The target was a GAF domain-containing protein from an Acidobacteriota bacterium, and the chain used may be only one domain of it. GAF domains are a widespread family, many of which bind small molecules or take part in signalling.

Target sequence: MGNFYTNITLRGVGQDEVTEFLTRQGTNAYVTPTKNEFTVVCEERCDTQEQGELERVASELSARFHCPALVVLNHDDDILWFKLYSDGAALDEYNSAPGYFEGDDVPPYGGNAHQLCEIFGAGQNAAEVERILRSPDGSYRFAYERHIDLARALGLPSYTVGLGFNYLEEDETPLDDLDIGALKRTGG

The site combined acidic and greasy surface. Acidic residues ran through it: Asp76, Asp77 and Asp78 close together, Asp104 and Asp105 in a loop, and Glu50, Glu102 and Asp137 around them. Between them lay Phe4, Tyr100, Phe101 and Phe142, with the target's own Met1 at one edge.

The binder was a 68-residue minibinder built from three helices.

Starting binder sequence: MSQYEKAFAKMNLAQFMKFEARRFGKKLRQVVDMHGGNPSREQLREFLREFLEEFLEHYELFLELQRQ

Here is the predicted structure of the unmutated complex.
């Protein structure tokens, strides 16, 4: 019905290093080619949307590679959630609809636009990122639309929107600018 | 655990019914908006079929969680 996907964007570590680590761990994942210093990981257990798994995997990768890691989750196109890690430490958390499961219209929670822009090299985009993060839930019809604007404003690969382990297993590609032939698959 | 499973474990029946009714309205609005405010009967039928299957899965999960 709506989109369900998760992925982790790493800045400053290459596809080969990430693939090698995940292979040694026996982790089922896809790893994208590195683009503009960004490597994206789609991990199987993360796509169950278990928050503990998302946090564990993102924290581990950020600690192992001494880099920023942005883990994102789209729930049924009703919620965009992300958590920012660096060197294993959680720095930020964002939820576009924190009252969703209580049936309450609660404004978006968290997300530090200035810090995100500094960490991802987005220069002077903090005002634009702030507008995107603070826009009410009804401003975007679908959570992937907010994700599109956010990824663009932060300079992240456009294919972080709609990219997930389950979608890749089903041979569903989100955008034309991802070279599917260059993806690496880890685990069994 | 799915996010739905965690949420439903904390709900009574009235809360569950309110949540699903709100989710239905939101999803229906999304389908209407996707089709310029005028989805065809076939597009609405497809939406209803998909939502029904999701609702049945959610309701069965909710009932299972109440037995714990």
């Amino acid at each position: 019905m709506g989109n369900f996907y998760t992925n982790i964007t790493l800045r400053g570590v290459g596809q080969d290093e990430v693939t090698e680590f995940l292979t040694r761990q026996g982790t089922n994942a896809y790893v994208t080619p590195t683009k503009n210093e960004f490597t994206v990981v789609c991990e199987e257990r993360c796509d169950t949307q278990e928050q503990g798994e998302l946090e564990r995997v993102a924290s581990e990768l950020s600690a192992r590679f001494h880099c920023p890691a942005l883990v994102v989750l789209n729930h049924d196109d009703d919620i965009l959630w992300f958590k920012l890690y660096s060197d294993g430490a959680a720095l930020d958390e964002y939820n576009s609809a924190p009252g969703y499961f209580e049936g309450d219209d609660v404004p978006p929670y968290g997300g530090n636009a200035h810090q995100l822009c500094e960490i991802f090299g987005a220069g002077q985009n903090a005002a634009e990122v702030e507008r995107i993060l603070r826009s009410p839930d009804g401003s975007y019809r679908f959570a992937y639309e907010r994700h599109i604007d956010l990824a663009r404003a932060l300079g992240l690969p456009s294919y972080t929107v709609g990219l997930g382990f389950n979608y890749l297993e089903e041979d569903e590609t989100p955008l034309d600018d991802l070279d599917i032939g260059a993806l690496k698959r880890t685990g069994g | 655990m799915s996010q739905y499973e965690k949420a439903f474990a904390k709900m009574n029946l009235a809360q569950f019914m309110k949540f699903e009714a709100r989710r239905f309205g939101k999803k229906l609005r999304q389908v209407v908006d996707m089709h310029g405010g005028n989805p065809s009967r076939e597009q609405l039928r497809e939406f209803l079929r998909e939502f029904l299957e999701e609702f049945l899965e959610h309701y069965e999960l909710f009932l299972e969680l109440q037995r714990q």

In the starting model, helix 1 placed Gln3, Tyr4 and Ala7 against Phe101, and Tyr4 also hydrogen-bonded to His75 and Asp76. Helix 2 supplied most of the charge: Arg22 paired with Asp105, Arg23 with Asp76, Lys26 with Asp78 and Asp137, and Lys27 with Asp76 and Asp78. Further along it, Gln30 and Met34 reached Phe142. Helix 3 set Phe47, Glu50 and Glu54 against the target's Met1.

All structures and binding effects described here were computed by a model, not measured, so whether any of these designs binds is unknown. Each variant was compared with the template, meaning the best-ranked design up to that point.

The first variant was Y4S/K27R, with one replacement on helix 1 and one on helix 2. With both applied, binding was predicted to go down. Tyr4 had hydrogen-bonded to His75 and Asp76 and rested on His75 and Phe101, whereas Ser4 only grazed His75 and Phe101. Arg27 kept every contact of Lys27, including the salt bridges to Asp76 and Asp78. The loss may therefore have come from serine being too small to replace the tyrosine ring, though the pair was not separated. The template stayed as it was.

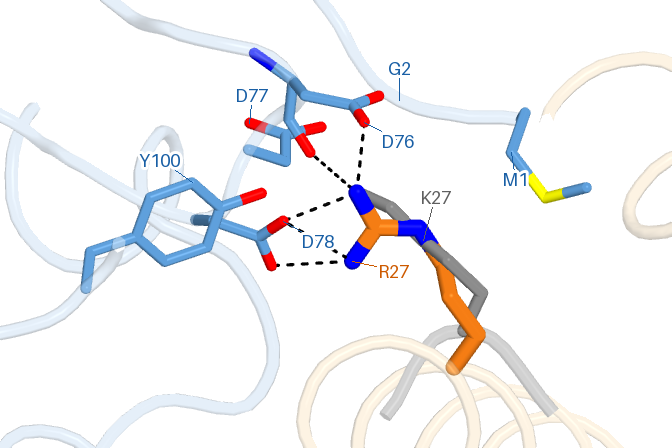
Close-up of K27R near the target's Met1, Asp76 and Asp78, with the old side chain in gray, the new one in orange and the target's residues in blue. The close-ups each come from a single predicted structure, whose polar contacts are dashed; a bond that most other predictions lack is treated as absent in the text.

Next came K6Y, on helix 1. The variant was predicted to keep about the strength of the template. Neither Lys6 nor Tyr6 held a steady contact with the target, which fits the flat result. Gln3 gained a hydrogen bond to His75, without visible benefit. The replacement was not carried forward.

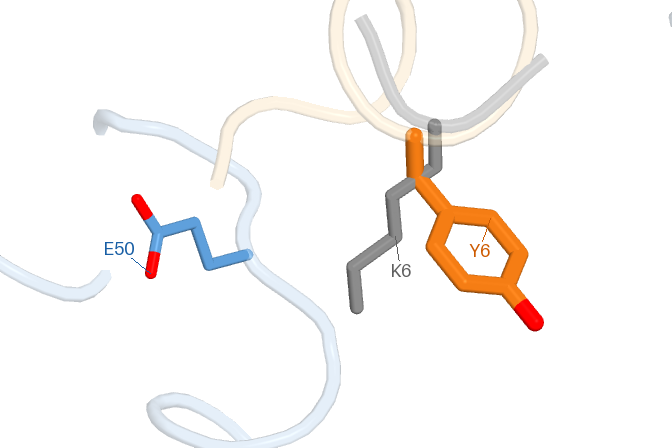
Close-up of K6Y, with the target's Glu50 drawn.

K26R exchanged one basic side chain for another on helix 2. It was predicted to have a roughly neutral influence on binding. Arg26 kept the salt bridges to Asp78 and Asp137 and added contact with Tyr100. The likely reason for so little change is that the positive charge was preserved. Lys26 was retained.

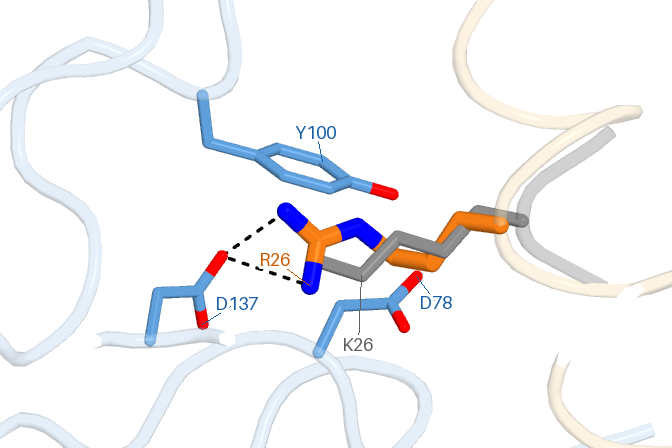
Close-up of K26R, with the target's Asp78, Tyr100 and Asp137 drawn.

K26S/D33E changed the same lysine together with Asp33, further along helix 2. Predicted engagement of the target waned. Ser26 lost both salt bridges and just skimmed Asp78, while Glu33 still lay against Arg141 as Asp33 had. The loss of a long, positive side chain beside two aspartates is the likelier cause, but the two replacements were tested only together. The template did not change.

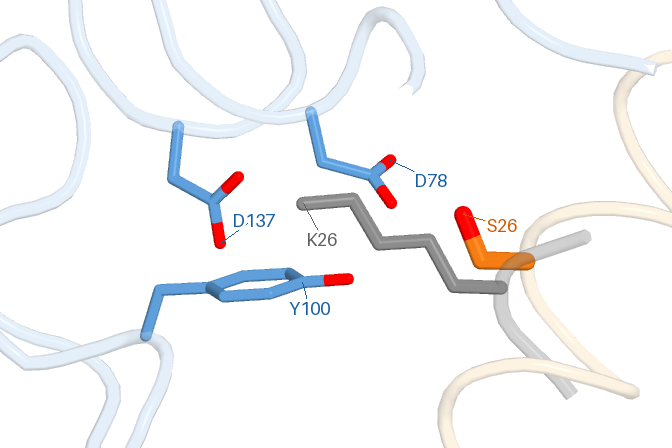
Close-up of K26S, with the target's Asp78, Tyr100 and Asp137 drawn.

Y4F/Q30Y altered helix 1 and helix 2 at once. The pair was predicted to leave the binder's hold on the target much looser. In the template, Tyr4 bonded to His75 and Asp76, while Gln30 bonded to Asp78 and the backbone of Arg141 and lay on Phe142. The model could not place this variant reliably, so no new contacts can be read and neither replacement can be singled out. Both were dropped.

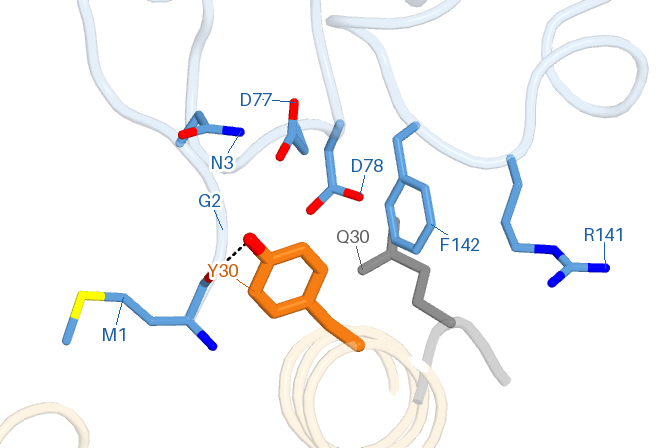
Close-up of Q30Y, with the target's Asp78, Arg141 and Phe142 among the residues drawn.

K27N was a single replacement in the middle of helix 2. It was predicted to hurt binding badly. Lys27 had formed salt bridges with Asp76 and Asp78, hydrogen-bonded to the backbone of Asp76 and rested on the target's Met1. Asparagine is shorter and uncharged, so it probably could not answer the acidic cluster. The model again gave no dependable placement, which leaves the detail unknown. Lys27 stayed.

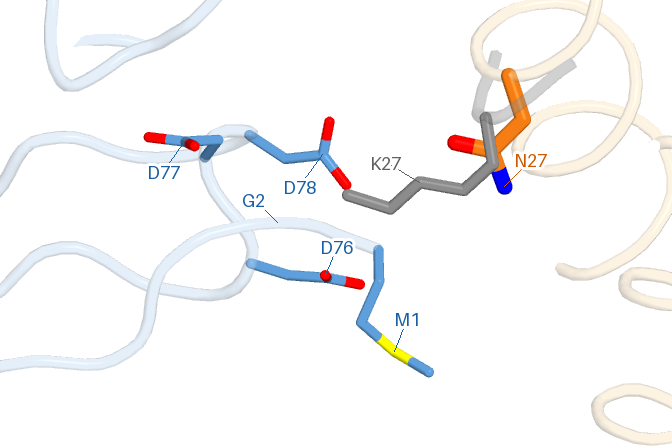
Close-up of K27N, with the target's Met1, Asp76, Asp77 and Asp78 among the residues drawn.

M1R/K6Q changed the binder's first residue and position 6 on helix 1. With both applied, binding was predicted to go up. The binder's Met1 had only brushed Thr48, while Arg1 lay against Phe4 of the target. Gln6 made slight contact with Glu50, where Lys6 had made none that lasted, and the unchanged Gln3 now bonded to the backbone of Gln49. The gain may reflect this fuller contact at the start of the binder, but it belongs to the pair. Both replacements were carried forward into the new template.

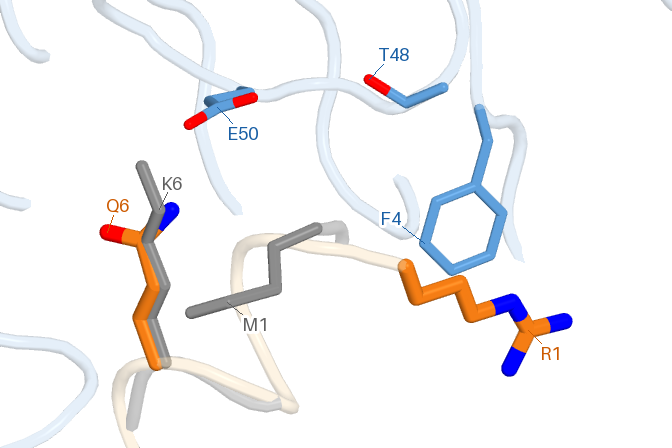
Close-up of M1R and K6Q, with the old binder laid onto the new pose and the target's Phe4, Thr48 and Glu50 drawn.

Q30D/E54R then changed helix 2 and helix 3. The variant was predicted to lose a great deal of strength against the template. Asp30 still touched Phe142, but it lost the hydrogen bonds of Gln30 and put a negative charge near Asp78. Arg54 removed a negative charge close to Asp76 and rested on Phe4. Repulsion between Asp30 and Asp78 is a plausible cause, though Arg54 cannot be cleared. Neither replacement was kept.

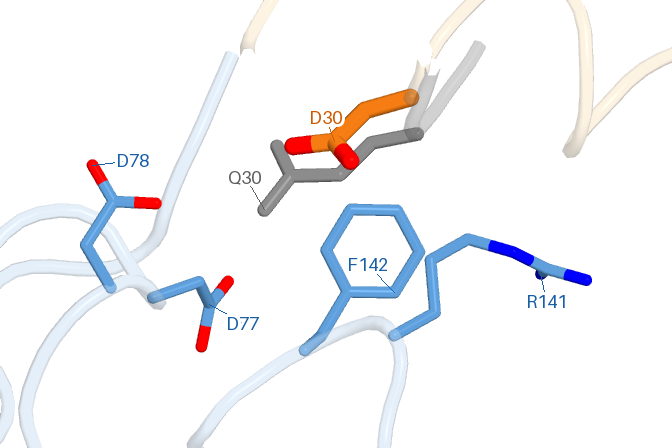
Close-up of Q30D, with the target's Asp77, Asp78, Arg141 and Phe142 drawn.

Q3L/Q6Y reworked two positions on helix 1. The pair was predicted to favor binding strongly. Gln3 had bonded to the backbone of Gln49 and touched His75 and Phe101. Leu3 gave up that bond but lay against Gln49, Leu73, His75 and Phe101. Tyr6 bonded to the backbone of Thr48 and rested on Glu50, which Gln6 had scarcely reached. Larger, greasier side chains may simply have covered this patch better, with the credit shared between them. Both replacements joined the template.

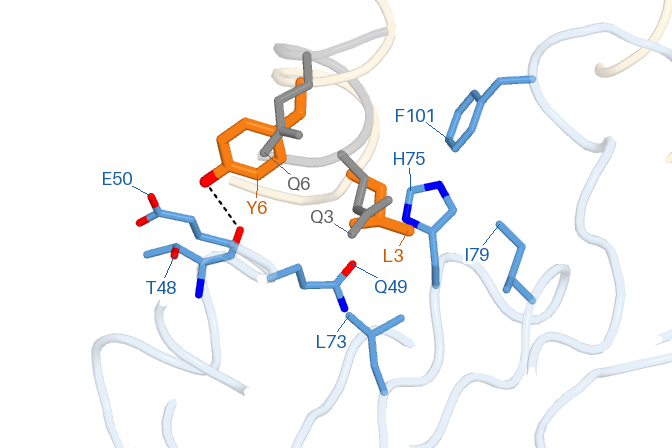
Close-up of Q3L and Q6Y, with the target's Thr48, Gln49, Glu50, Leu73, His75 and Phe101 among the residues drawn.

F47H was made on helix 3, where Phe47 lay against the target's Met1. Predicted engagement of the target waned. His47 made no lasting contact, and Lys27 also lost its contact with Met1. Tyr4 gained a hydrogen bond to Tyr100, which did not make up the difference. Histidine is smaller and more polar than phenylalanine, a likely handicap beside methionine. Phe47 was kept.

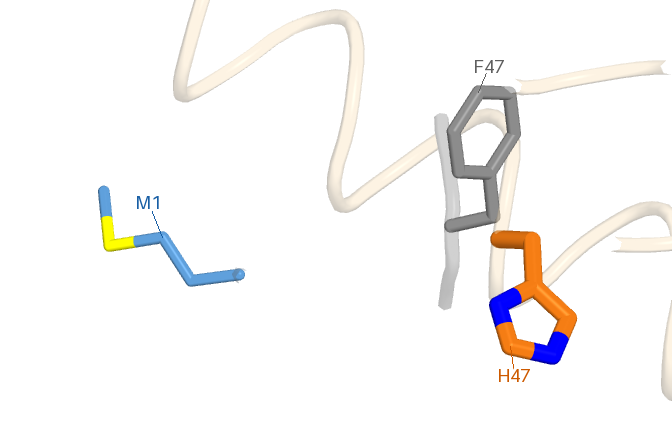
Close-up of F47H, with the target's Met1 drawn.

S2D/Q30R paired the binder's second residue with position 30 on helix 2. The pair was predicted to leave the binder's hold much looser. Asp2 touched Thr48 and Gln49 instead of Phe4. Arg30 still reached Phe142 and the backbone of Arg141, and even gained a salt bridge with Asp78, so its own contacts do not explain the drop. Elsewhere, Lys27 and Glu54 lost contacts with the target's Met1. The template was unchanged.

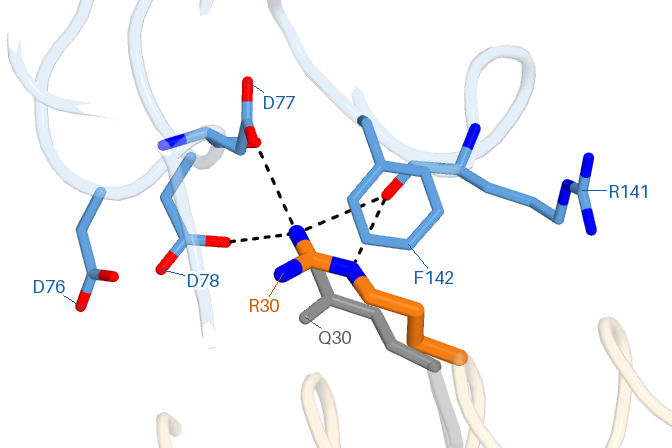
Close-up of Q30R, with the target's Asp76, Asp77, Asp78, Arg141 and Phe142 drawn.

F47I put a smaller, non-aromatic side chain at the helix 3 position. It was predicted to hurt binding. Ile47 held no steady contact with the target's Met1, and Lys27 lost its contact there too, along with its salt bridge to Asp78. Isoleucine is greasy, so the shortfall was more likely one of size or shape than of polarity. Phe47 stayed in place.

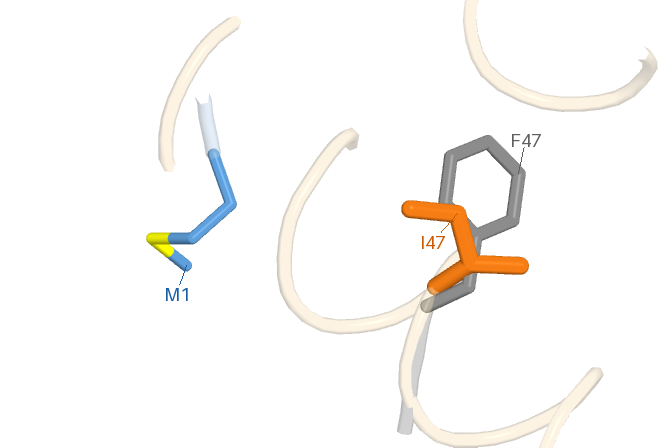
Close-up of F47I, with the target's Met1 drawn.

S2D was then tried alone. Binding was predicted to stay about flat. Ser2 had touched Phe4, and Asp2 touched Phe4, Gln49 and His75, yet the extra contact brought no clear gain. The result casts suspicion on Q30R for the large loss of the earlier pair, although an effect of the combination remains possible. Ser2 was retained.

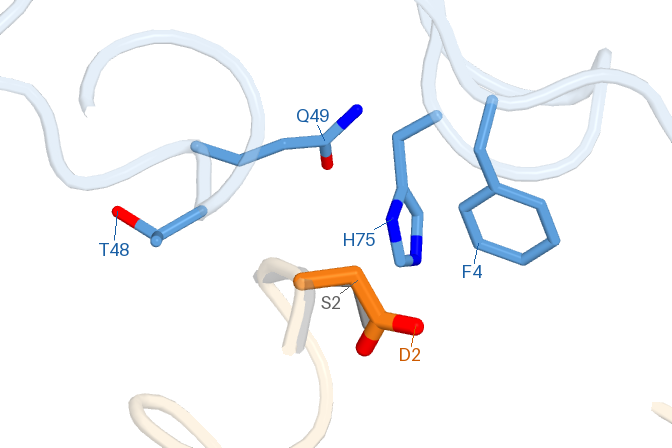
Close-up of S2D, with the target's Phe4, Thr48, Gln49 and His75 drawn.

R22Q/E54G joined a helix 2 replacement with one on helix 3. The variant was predicted to lose much of the template's strength. Gln22 still touched Gly103 and gained a hydrogen bond to its backbone. Gly54, having no side chain, lost Glu54's contact with the target's Met1 and its bond to the Met1 backbone. That makes E54G the likelier cause, but the pair was not split. Neither replacement was adopted.

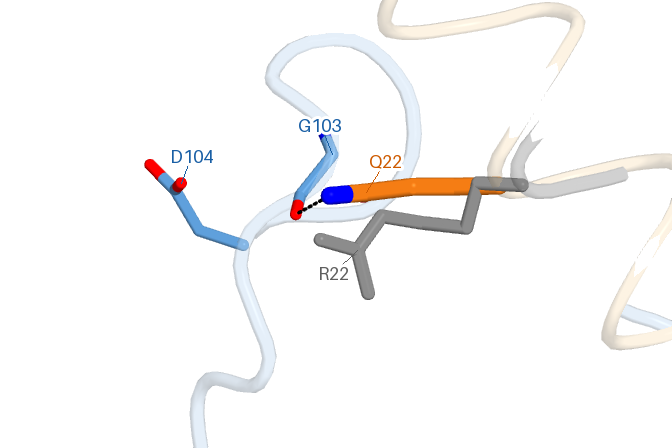
Close-up of R22Q, with the target's Gly103 and Asp104 drawn.

R22F placed an aromatic ring at the same helix 2 position. It was predicted to favor binding. In the template, Arg22 touched only Gly103, whereas Phe22 lay against Tyr100, Gly103, Asp104 and Asp105. The gain probably came from the ring's broader contact, including that with Tyr100, despite the loss of a positive charge near acidic residues. Phe22 was carried forward.

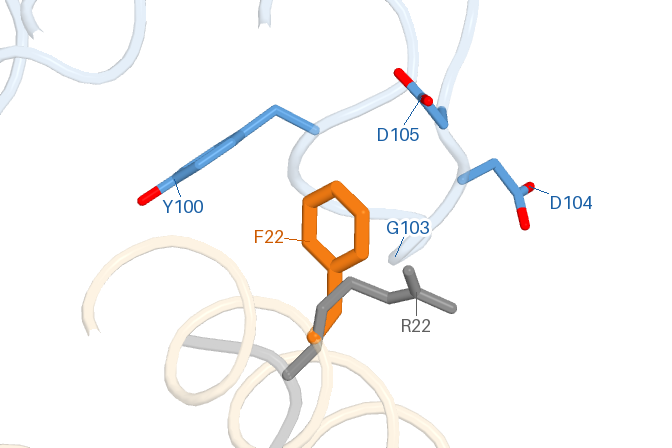
Close-up of R22F, with the target's Tyr100, Gly103, Asp104 and Asp105 drawn.

Y4F/M34F changed helix 1 and the far part of helix 2. Predicted engagement of the target waned. Phe4 kept contact with the target's Phe4, His75 and Phe101 but lost the hydrogen bonds of Tyr4 to Asp76 and Tyr100. Phe34 touched Phe142 just as Met34 had. The missing hydroxyl of Tyr4 is the likeliest reason, with M34F not excluded. The template stood.

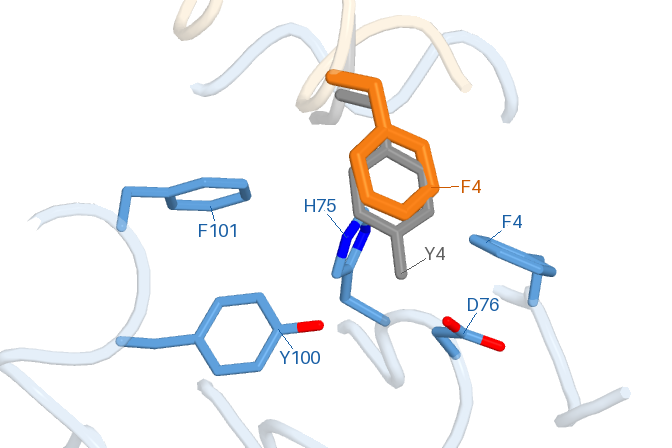
Close-up of Y4F, with the target's Phe4, His75, Asp76, Tyr100 and Phe101 drawn.

R1Y/F19W changed the binder's first residue and an aromatic position on helix 2. The pair was predicted to leave the binder's hold looser. Tyr1 gained a bond from its backbone to Glu50, where Arg1 had only brushed Asp47 and Thr48, and Trp19 covered Tyr100 and Phe101 just as Phe19 had. The losses lay nearby: Ser2 left Phe4, Leu3 lost its backbone bond to Gln49, and Tyr4 lost its bond to Asp76. The contacts do not show which replacement caused this, and neither was kept.

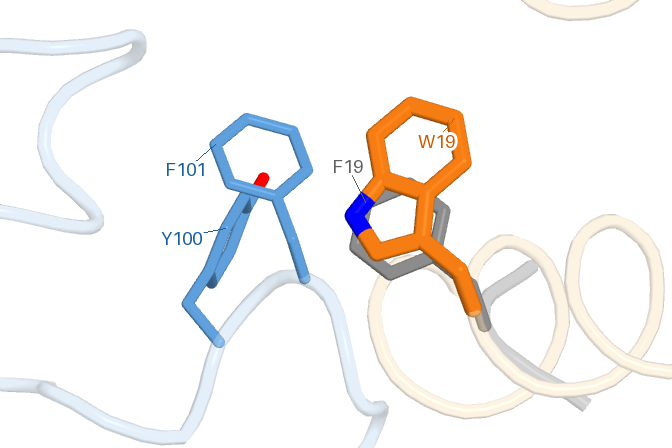
Close-up of F19W, with the target's Tyr100 and Phe101 drawn.

The best design overall was therefore the template carrying M1R, K6Q followed by Q6Y, Q3L and R22F. It was predicted to bind far better than the starting design, and its interface was modelled with confidence.

Final binder sequence: RSLYEYAFAKMNLAQFMKFEAFRFGKKLRQVVDMHGGNPSREQLREFLREFLEEFLEHYELFLELQRQ

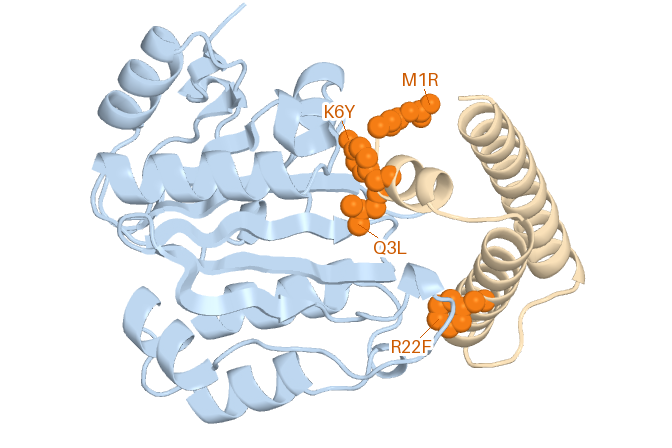
The whole final complex, with the target in pale blue, the binder in pale orange and the side chains that differ from the start shown as orange spheres.

Taken together, the predictions favor a binder that meets this target's acidic patches with positive charge and its greasy patches with large side chains. On helix 2, position 27 wants a long basic residue for Asp76 and Asp78: asparagine failed alone, while arginine kept the contacts but was tried only in a losing pair. Position 26 accepted lysine or arginine, and serine looked poor in a pair. Position 22 did best with phenylalanine against Tyr100 and the Gly103 to Asp105 loop.

On helix 1, tyrosine is the safest choice at position 4, since every variant without it fell, though always alongside another replacement. Leucine at 3 and tyrosine at 6 were favored together; tyrosine at 6 had been neutral alone in the starting design. On helix 3, phenylalanine at 47 is best kept against the target's Met1, and glutamate at 54 is best left alone, as both of its replacements came in pairs that lost heavily. Glutamine at 30 also deserves caution: tyrosine, aspartate and arginine all appeared in heavily losing pairs. Above all, the predictions advise against short or uncharged side chains facing the aspartates, and against adding negative charge near Asp78.